Designing an antibody Fv against nucleoid-associated protein D9V79_01470

This site posed a problem of mixed chemistry. A loop of glycine and alanine offered little side chain to hold, while the helix beside it set hydrophobic residues among charged ones. A binder had to cover the nonpolar surface without leaving polar groups stranded. All structures and binding effects described here were computed, not measured.

Target: MFNINNIQDLIQKAHMVQEDIQKIQNKIDNIEVTGESGAGMIKITINGAYHCKHVEINTHITQDKKKMLEDLIAAAFTDASRRIQEEKKKKINNIAKNIAFPNTETNPVK

Starting design: VH: EVQLVESGGGLVKPGGSLKLSCAASGFTFSDSDMSWVRQTPEKRLEWVAMILSDLDSTYYPDSVKGRFTISRDNAKNTLYLQMSSLRSEDTAMYYCARVYDKLAFDYWGQGTLVTVSA VL: DIQMTQSPASQSASLGESVTITCLASQTVKSWLAWYQQKPGKSPQLLIYAASNLADGVPSRFSGSGSGTKFSFKISSLQAEDFVSYYCQQSLFSPLTFGGGTKLEIK

In silico complex, binder last:
């Protein structure tokens, strides 16, 4: 038969892990990256929650190049999405090390 | 006839500096976007720098950013590439190129060779 | 960086034949693709821009097609001067990147 004290201890540990995961998710949501297209003529900055924070468009692009601008904007967003996925992966990997080996150098809450 | 003539290449030690020039003729240089593209000894083509005709906009890949500076003098119809902190992997034939539609390169010079070696 | 995988790296063919060279982008570059010819000891020359547009003065035996990730470059009725090297280039993403090249050799 299961030991009720061991089950209650496991439940409490699970809640502590859930709180740590939420803090990690909040940190990941605040990571910012900038995607670029057309040599850098278009730049789009997004965060881990996929909010667009900034768009930079070189005004050299004229009205006659509307389709070119549309292509470049889509590409800059795609590049930003790739970069944020890479940054989130790095953050998750580092945090997984800290969860597996408590009392290491970094505090995952900060 | 569109002509682009590069010069200023040579042998330089790692950490050294070199300034390349490209003399342009046969088109309105001040209206044109310009670029540098290099070709390694292994024949790989690599984009190095771009400068737009607005003169306020320059662009670089991360591999040279902070070490190379593209510039132009419209009065002299001349494009420049200032290279510093040169490394052995910067050894290449450096081409001056005119930027065309969708950032293709429609005219290239004959190139100038840069060799970075101890 | 967008990887441009050009194939084949080398191709043998006879005068008058047709050949097709392929360029694969690691993600969509839409139609922002150019093809260049490079003769030995010379600089590259633009043949095709925007995937399918023939550059001024380029013979009509050269053509390009494709969009997105897969692009084809075709030479119809090969001439002696066509047995040189060819490169693709994408320009939608920074940095601008080139394919590894295809050397066309006469049989």
């Amino acid at each position: 038969m299961f030991n009720i004290n061991n089950i209650q201890d496991l439940i409490q540990k699970a809640h502590m892990v859930q709180e740590d995961i939420q803090k990690i998710q909040n940190k990941i949501d605040n990571i910012e990256v900038t995607g670029e297209s057309g040599a850098g003529m278009i730049k789009i900055t997004i965060n881990g929650a996929y909010h667009c924070k900034h768009v930079e468009i070189n005004t050299h692009i004229t009205q006659d190049k509307k389709k070119m601008l549309e292509d470049l904007i889509a590409a800059a967003f795609t590049d930003a999405s790739r970069r944020i996925q890479e940054e989130k992966k790095k953050k998750i990997n580092n945090i997984a090390k800290n969860i597996a080996f408590p009392n290491t150098e970094t505090n995952p809450v900060k | 006839e569109v002509q682009l003539v590069e010069s200023g290449g040579g042998l330089v030690k790692p950490g050294g500096s070199l300034k390349l020039s490209c003399a342009a003729s046969g088109f309105t240089f001040s209206d044109s976007d310009m670029s540098w593209v290099r070709q390694t000894p292994e024949k790989r083509l690599e984009w190095v720098a771009m400068i737009l005709s607005d003169l306020d906009s320059t662009y670089y890949p991360d591999s040279v950013k902070g070490r190379f500076t593209i510039s132009r003098d419209n009065a002299k119809n001349t494009l420049y590439l200032q290279m510093s902190s040169l490394r052995s992997e910067d050894t290449a034939m450096y081409y001056c190129a005119r930027v065309y539609d969708k950032l293709a390169f429609d005219y290239w010079g004959q190139g100038t060779l840069v060799t970075v070696s101890a | 960086d967008i990887q441009m995988t050009q194939s084949p790296a080398s191709q043998s063919a006879s005068l008058g034949e047709s050949v097709t060279i392929t360029c694969l982008a690691s993600q969509t570059v839409k139609s922002w693709l150019a093809w260049y010819q490079q003769k030995p000891g010379k600089s590259p020359q633009l043949l095709i821009y925007a995937a399918s547009n023939l550059a001024d003065g380029v013979p009509s035996r050269f053509s390009g097609s494709g969009s997105g990730t897969k692009f084809s470059f075709k030479i119809s009725s090969l001439q002696a001067e066509d047995f040189v090297s060819y490169y693709c280039q994408q320009s939608l993403f920074s940095p601008l990147t080139f394919g590894g090249g295809t050397k066309l050799e006469i049989k």

H: and L: mark the binder's heavy and light chains, and unprefixed residues belong to the target. Numbering runs sequentially along each chain, not by an antibody convention.

Step 1. The substitutions were H:S53->Q, H:S57->L, L:W32->F and L:S94->E. H:S53 had grazed H60, H:S57 had hydrogen-bonded to N58, L:W32 had lain against M68, D71 and L72 while hydrogen-bonding to D71, and L:S94 had touched E36 and A39. Judged against the starting design, the set greatly diminished predicted binding. No reliable placement emerged, so no single substitution could be blamed.

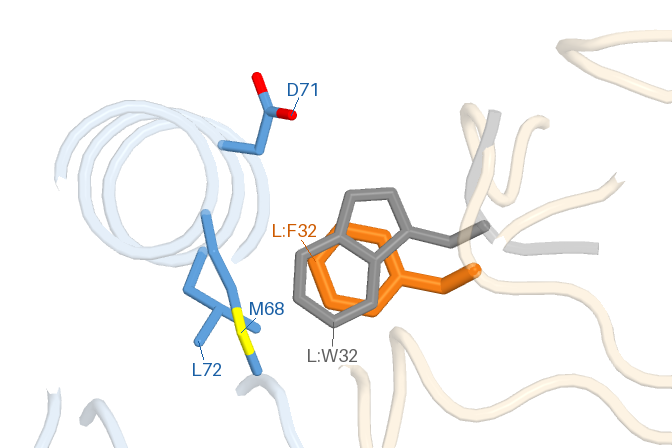
L:W32->F beside M68, D71 and L72, with the old side chain gray, the new one orange and target residues blue. Dashes in these pictures mark polar contacts in a single prediction; the discussion ignores those that don't recur across predictions.

Step 2. H:K102->F replaced a CDR-H3 lysine that only brushed D71. The variant's modelled grip was tighter than before, and it became the best design so far. The ring settled against M68, while L:S94 and L:L96 gained contacts with A39. A nonpolar face probably suited methionine better than a poorly engaged charge had.

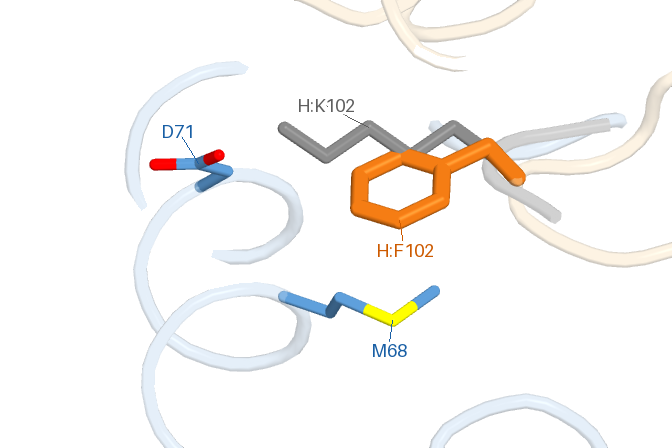
H:K102->F with M68 and D71.

Step 3. H:D101->N altered the neighboring aspartate, which formed a salt bridge with K65. Given this substitution, the binder was expected to bind worse. The asparagine held no lasting target contact. Since the two side chains are nearly the same size, the negative charge was probably what mattered.

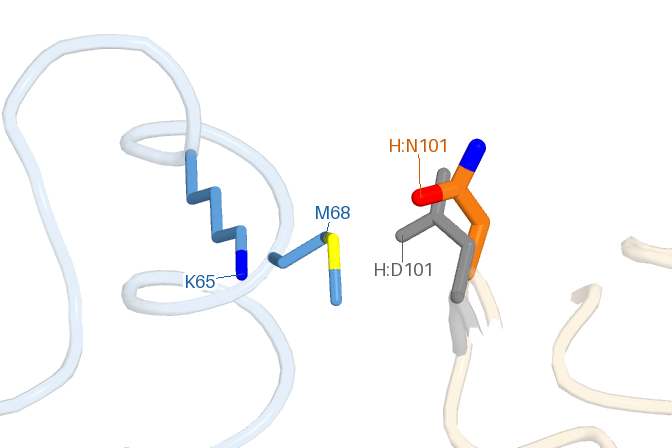
H:D101->N with K65 and M68.

Step 4. H:L103->V shortened a CDR-H3 side chain resting against G38, M41 and I61. The bottom line was poorer predicted binding. Valine merely skimmed M68, apparently too short to fill the space, and new contacts from H:F102 to M41, H60 and I61 did not compensate.

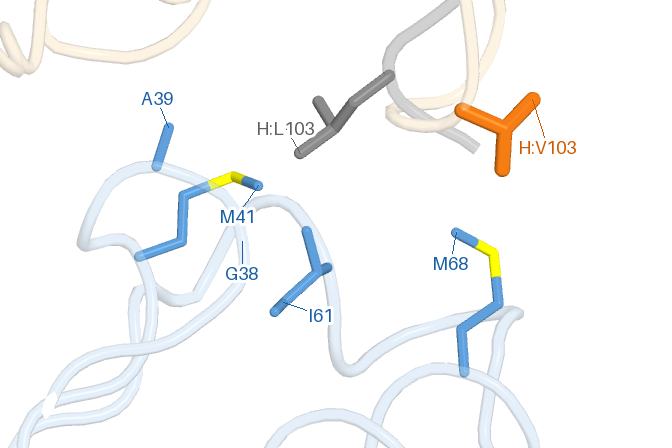
H:L103->V with G38, A39, M41, I61 and M68.

Step 5. H:Y59->W enlarged a CDR-H2 ring that covered A39, G40 and M41 and hydrogen-bonded to N58. This was a downgrade to computed binding. Tryptophan kept the coverage but bonded to the G40 backbone instead, while H:S57 lost its bond to N58 and H:L52 left M41. The bulkier ring may have disturbed its neighbors.

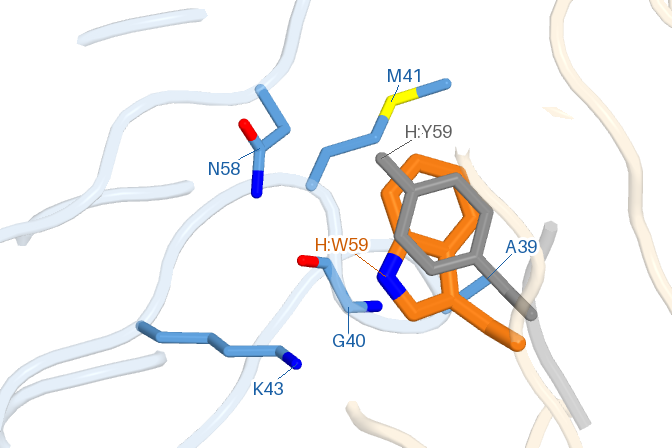
H:Y59->W with A39, G40, M41, K43 and N58.

Step 6. L:L92->T changed a CDR-L3 leucine whose side chain met D71, L72 and A75 and whose backbone bonded to that of G38. Against the best design so far, it diminished predicted binding. Only the backbone bond survived, suggesting that the shorter, more polar threonine could not cover the helix.

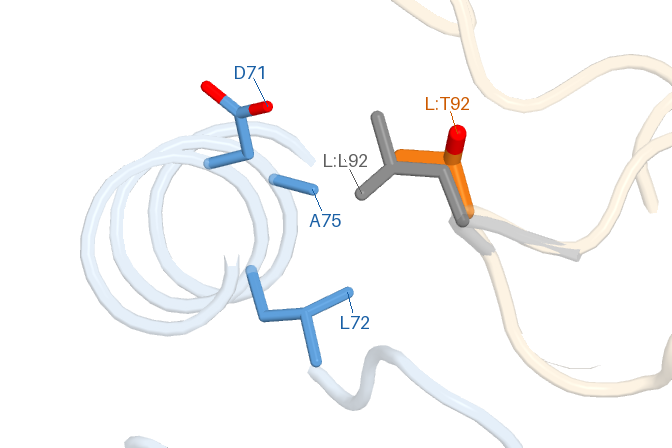
L:L92->T with D71, L72 and A75.

Step 7. H:D33->E lengthened a CDR-H1 acid that hydrogen-bonded to H60. The modelled grip was about as tight as before, and the substitution was not kept. Glutamate preserved the bond and reached I61, while L:L96 lost A39. Either acid seemed adequate here.

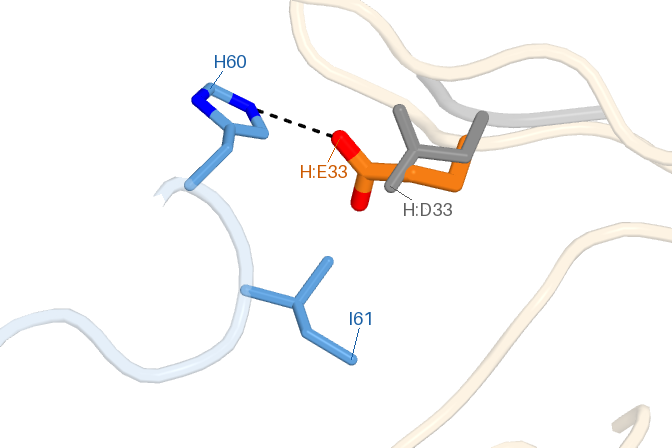
H:D33->E with H60 and I61.

Step 8. H:D54->E, H:Y59->S, H:F102->M and H:L103->W came together. H:D54 had bonded to N58 and touched H60, H:Y59 had covered the A39 loop, H:F102 had met M68, and H:L103 had met G38, M41 and I61. With this set, the binder was expected to bind far worse. H:W103 engaged G38, M41 and M68, but H:M102 disengaged, H:E54 lost N58, and H:S59 gave up G40, M41 and N58 while bonding to E36. These scattered losses plausibly outweighed the gains.

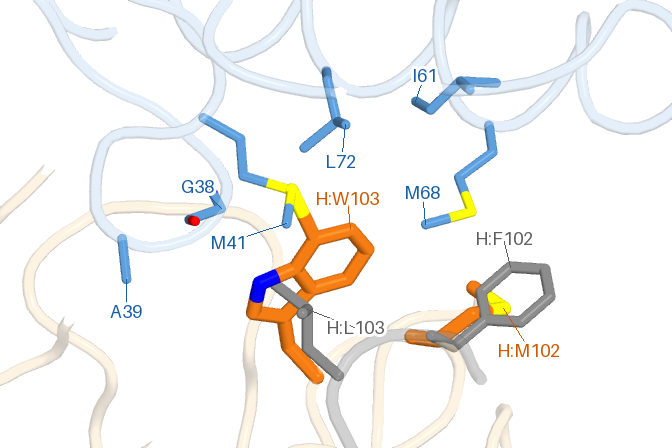
H:L103->W and H:F102->M with G38, A39, M41, I61, M68 and L72.

Step 9. L:W32->A removed the CDR-L1 indole that spanned M68, D71 and L72. The bottom line was much poorer predicted binding. The Fv could not be placed with confidence, which suggested that this ring, combining a broad surface with a hydrogen bond to D71, anchored it.

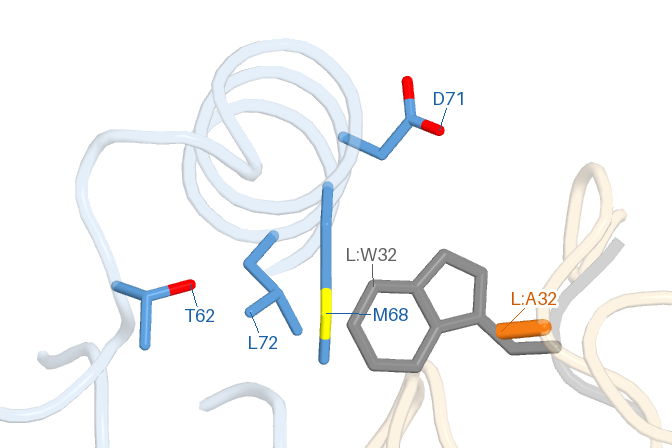
L:W32->A with T62, M68, D71 and L72.

Step 10. The substitutions were H:D54->Q, H:Y59->G, L:F93->L and L:S94->Y. The heavy-chain pair had both bonded to N58, L:F93 had lain along A75, T78 and D79, and L:S94 had touched E36 and bonded to the backbone of A39 and G40. Together they were a large downgrade to computed binding. The Fv shifted, L:Y94 reached D79 and R83, and L:L92 lost its bond to G38. A loosened hold on that loop was a likely cause.

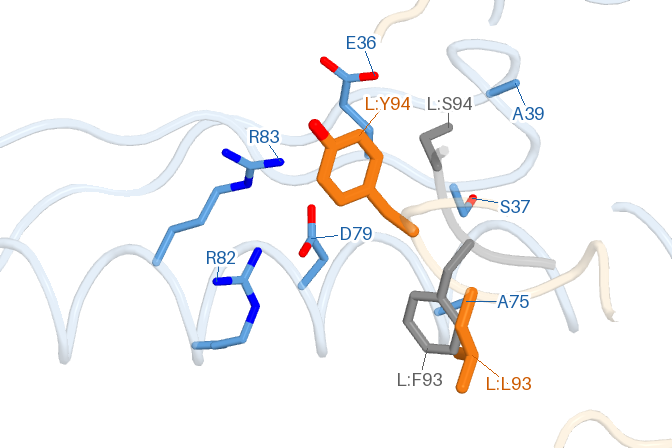
L:S94->Y and L:F93->L with E36, S37, A39, A75, D79, R82 and R83.

Step 11. H:S53->A, H:F102->L, L:L92->Y and L:F93->P replaced a serine bonded to H60, the ring on M68, and two residues lining the helix from D71 to D79. Against the best design so far, they sharply diminished predicted binding. The complex had no dependable arrangement, so contacts could not explain the loss.

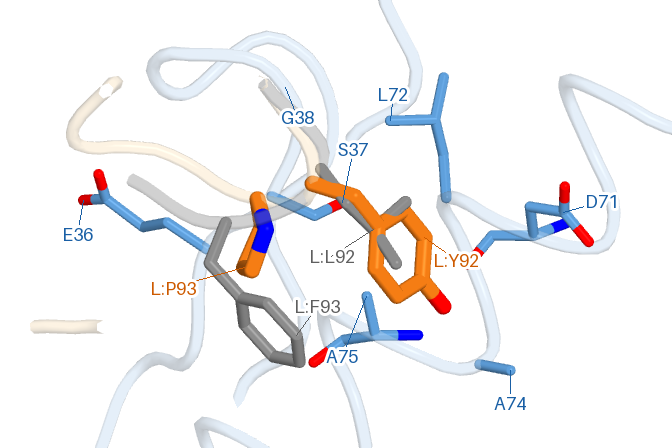
L:L92->Y and L:F93->P, laid onto the earlier design's pose, with E36, S37, G38, D71, L72, A74 and A75.

Step 12. H:Y59->N changed the tyrosine over A39, G40 and M41 on its own. The modelled grip was looser than before. Asparagine touched A39 and G40 and bonded to E36, but lost M41 and N58. Taken with step 5, this suggested that tyrosine offered both the size and the hydroxyl position that fitted here.

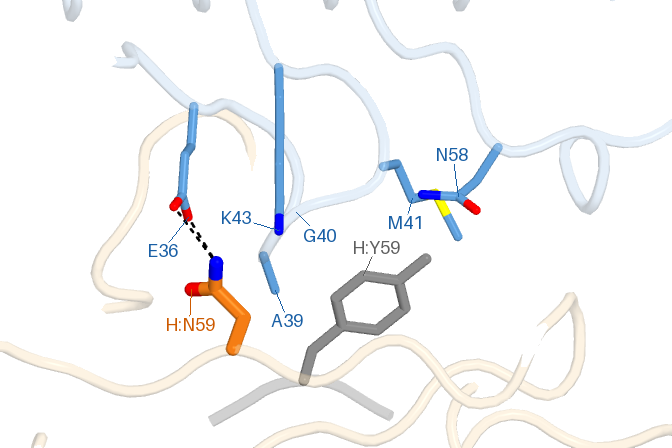
H:Y59->N with E36, A39, G40, M41, K43 and N58.

Step 13. H:S53->D, H:Y100->R, H:F102->I and L:L96->F were combined. H:S53 had bonded to H60, H:Y100 had no regular partner on the target, H:F102 had met M68, and L:L96 had met A39. So changed, the binder was expected to bind far worse. Its position was too uncertain to reveal why.

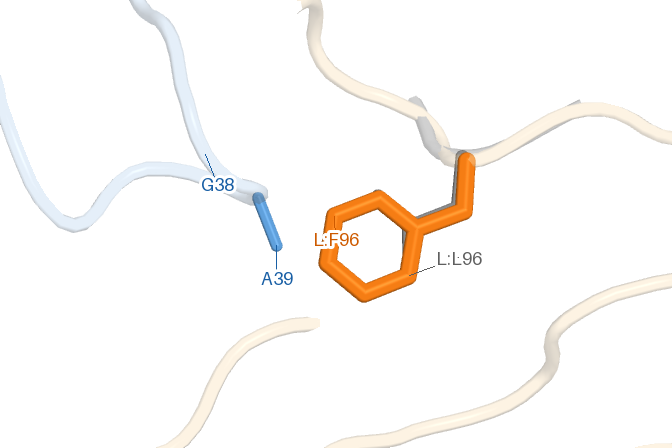
L:L96->F with G38 and A39.

Step 14. L:F93->P, part of the set in step 11, alone replaced the ring along A75, T78 and D79. The bottom line was poorer predicted binding. Proline made no persistent target contact, probably because its compact ring could not reach the helix.

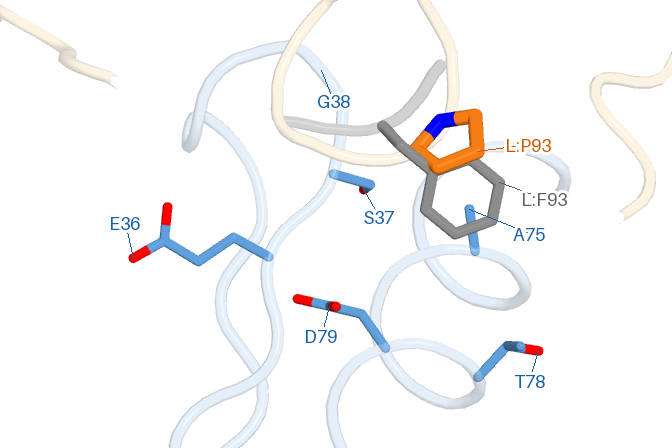
L:F93->P with E36, S37, G38, A75, T78 and D79.

Step 15. The substitutions were H:M50->W, H:L55->G, H:L103->Y and L:F93->Y. H:M50 had touched A39, H:L55 had stayed clear of the target, H:L103 had met G38, M41 and I61, and L:F93 had met A75, T78 and D79. The set was an upgrade to computed binding and was kept. H:W50 added M41, while H:Y103 spanned G38, M41, M68 and L72 and hydrogen-bonded to T59. L:Y93 retained A75 and D79, H:G55 stayed clear, and H:D33 and H:D54 lost contacts with H60. Fuller coverage around M41 may have helped, though no substitution was isolated.

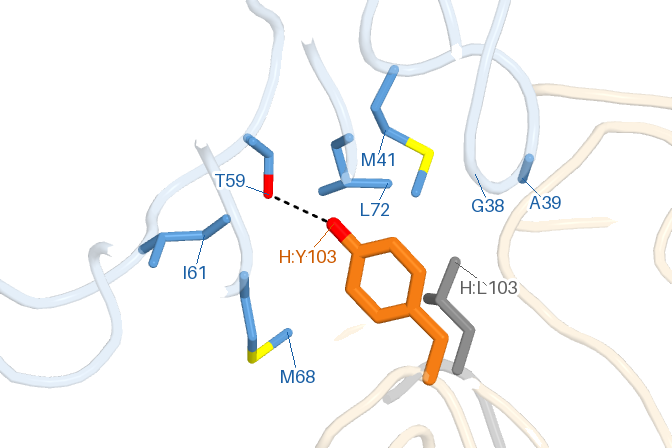
H:L103->Y with G38, A39, M41, T59, I61, M68 and L72.

The best design overall carried H:K102->F plus the substitutions of step 15. Its predicted binding was far better than the start's, with moderate confidence in the modelled interface.

Final design: VH: EVQLVESGGGLVKPGGSLKLSCAASGFTFSDSDMSWVRQTPEKRLEWVAWILSDGDSTYYPDSVKGRFTISRDNAKNTLYLQMSSLRSEDTAMYYCARVYDFYAFDYWGQGTLVTVSA VL: DIQMTQSPASQSASLGESVTITCLASQTVKSWLAWYQQKPGKSPQLLIYAASNLADGVPSRFSGSGSGTKFSFKISSLQAEDFVSYYCQQSLYSPLTFGGGTKLEIK

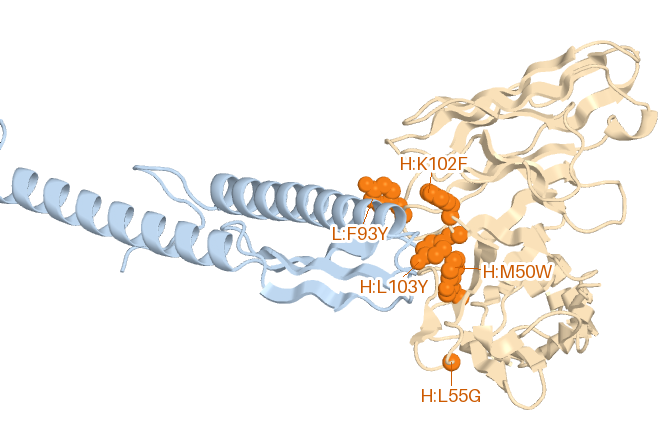
The final complex, with the target pale blue, the binder pale orange and side chains that differ from the start as orange spheres.

Along the target's helix, the predictions favored tryptophan at L:32, phenylalanine at H:102, leucine at L:92 and an aromatic ring at L:93. Around the G38 to M41 loop, they favored tyrosine at H:59 and, as part of a set, tryptophan at H:50 and tyrosine at H:103, with L:92 and L:S94 bonding to the loop's backbone. Charge was favored where it had a partner: H:D101 faced K65, and L:K30, never varied, faced D71.

The predictions argued against shrinking L:32, L:92, L:93 or H:103, neutralizing H:101, or moving to either a larger or a smaller side chain at H:59. Bulk alone did not ensure better modelled binding; this target appeared to want broad nonpolar coverage with its polar partners still satisfied.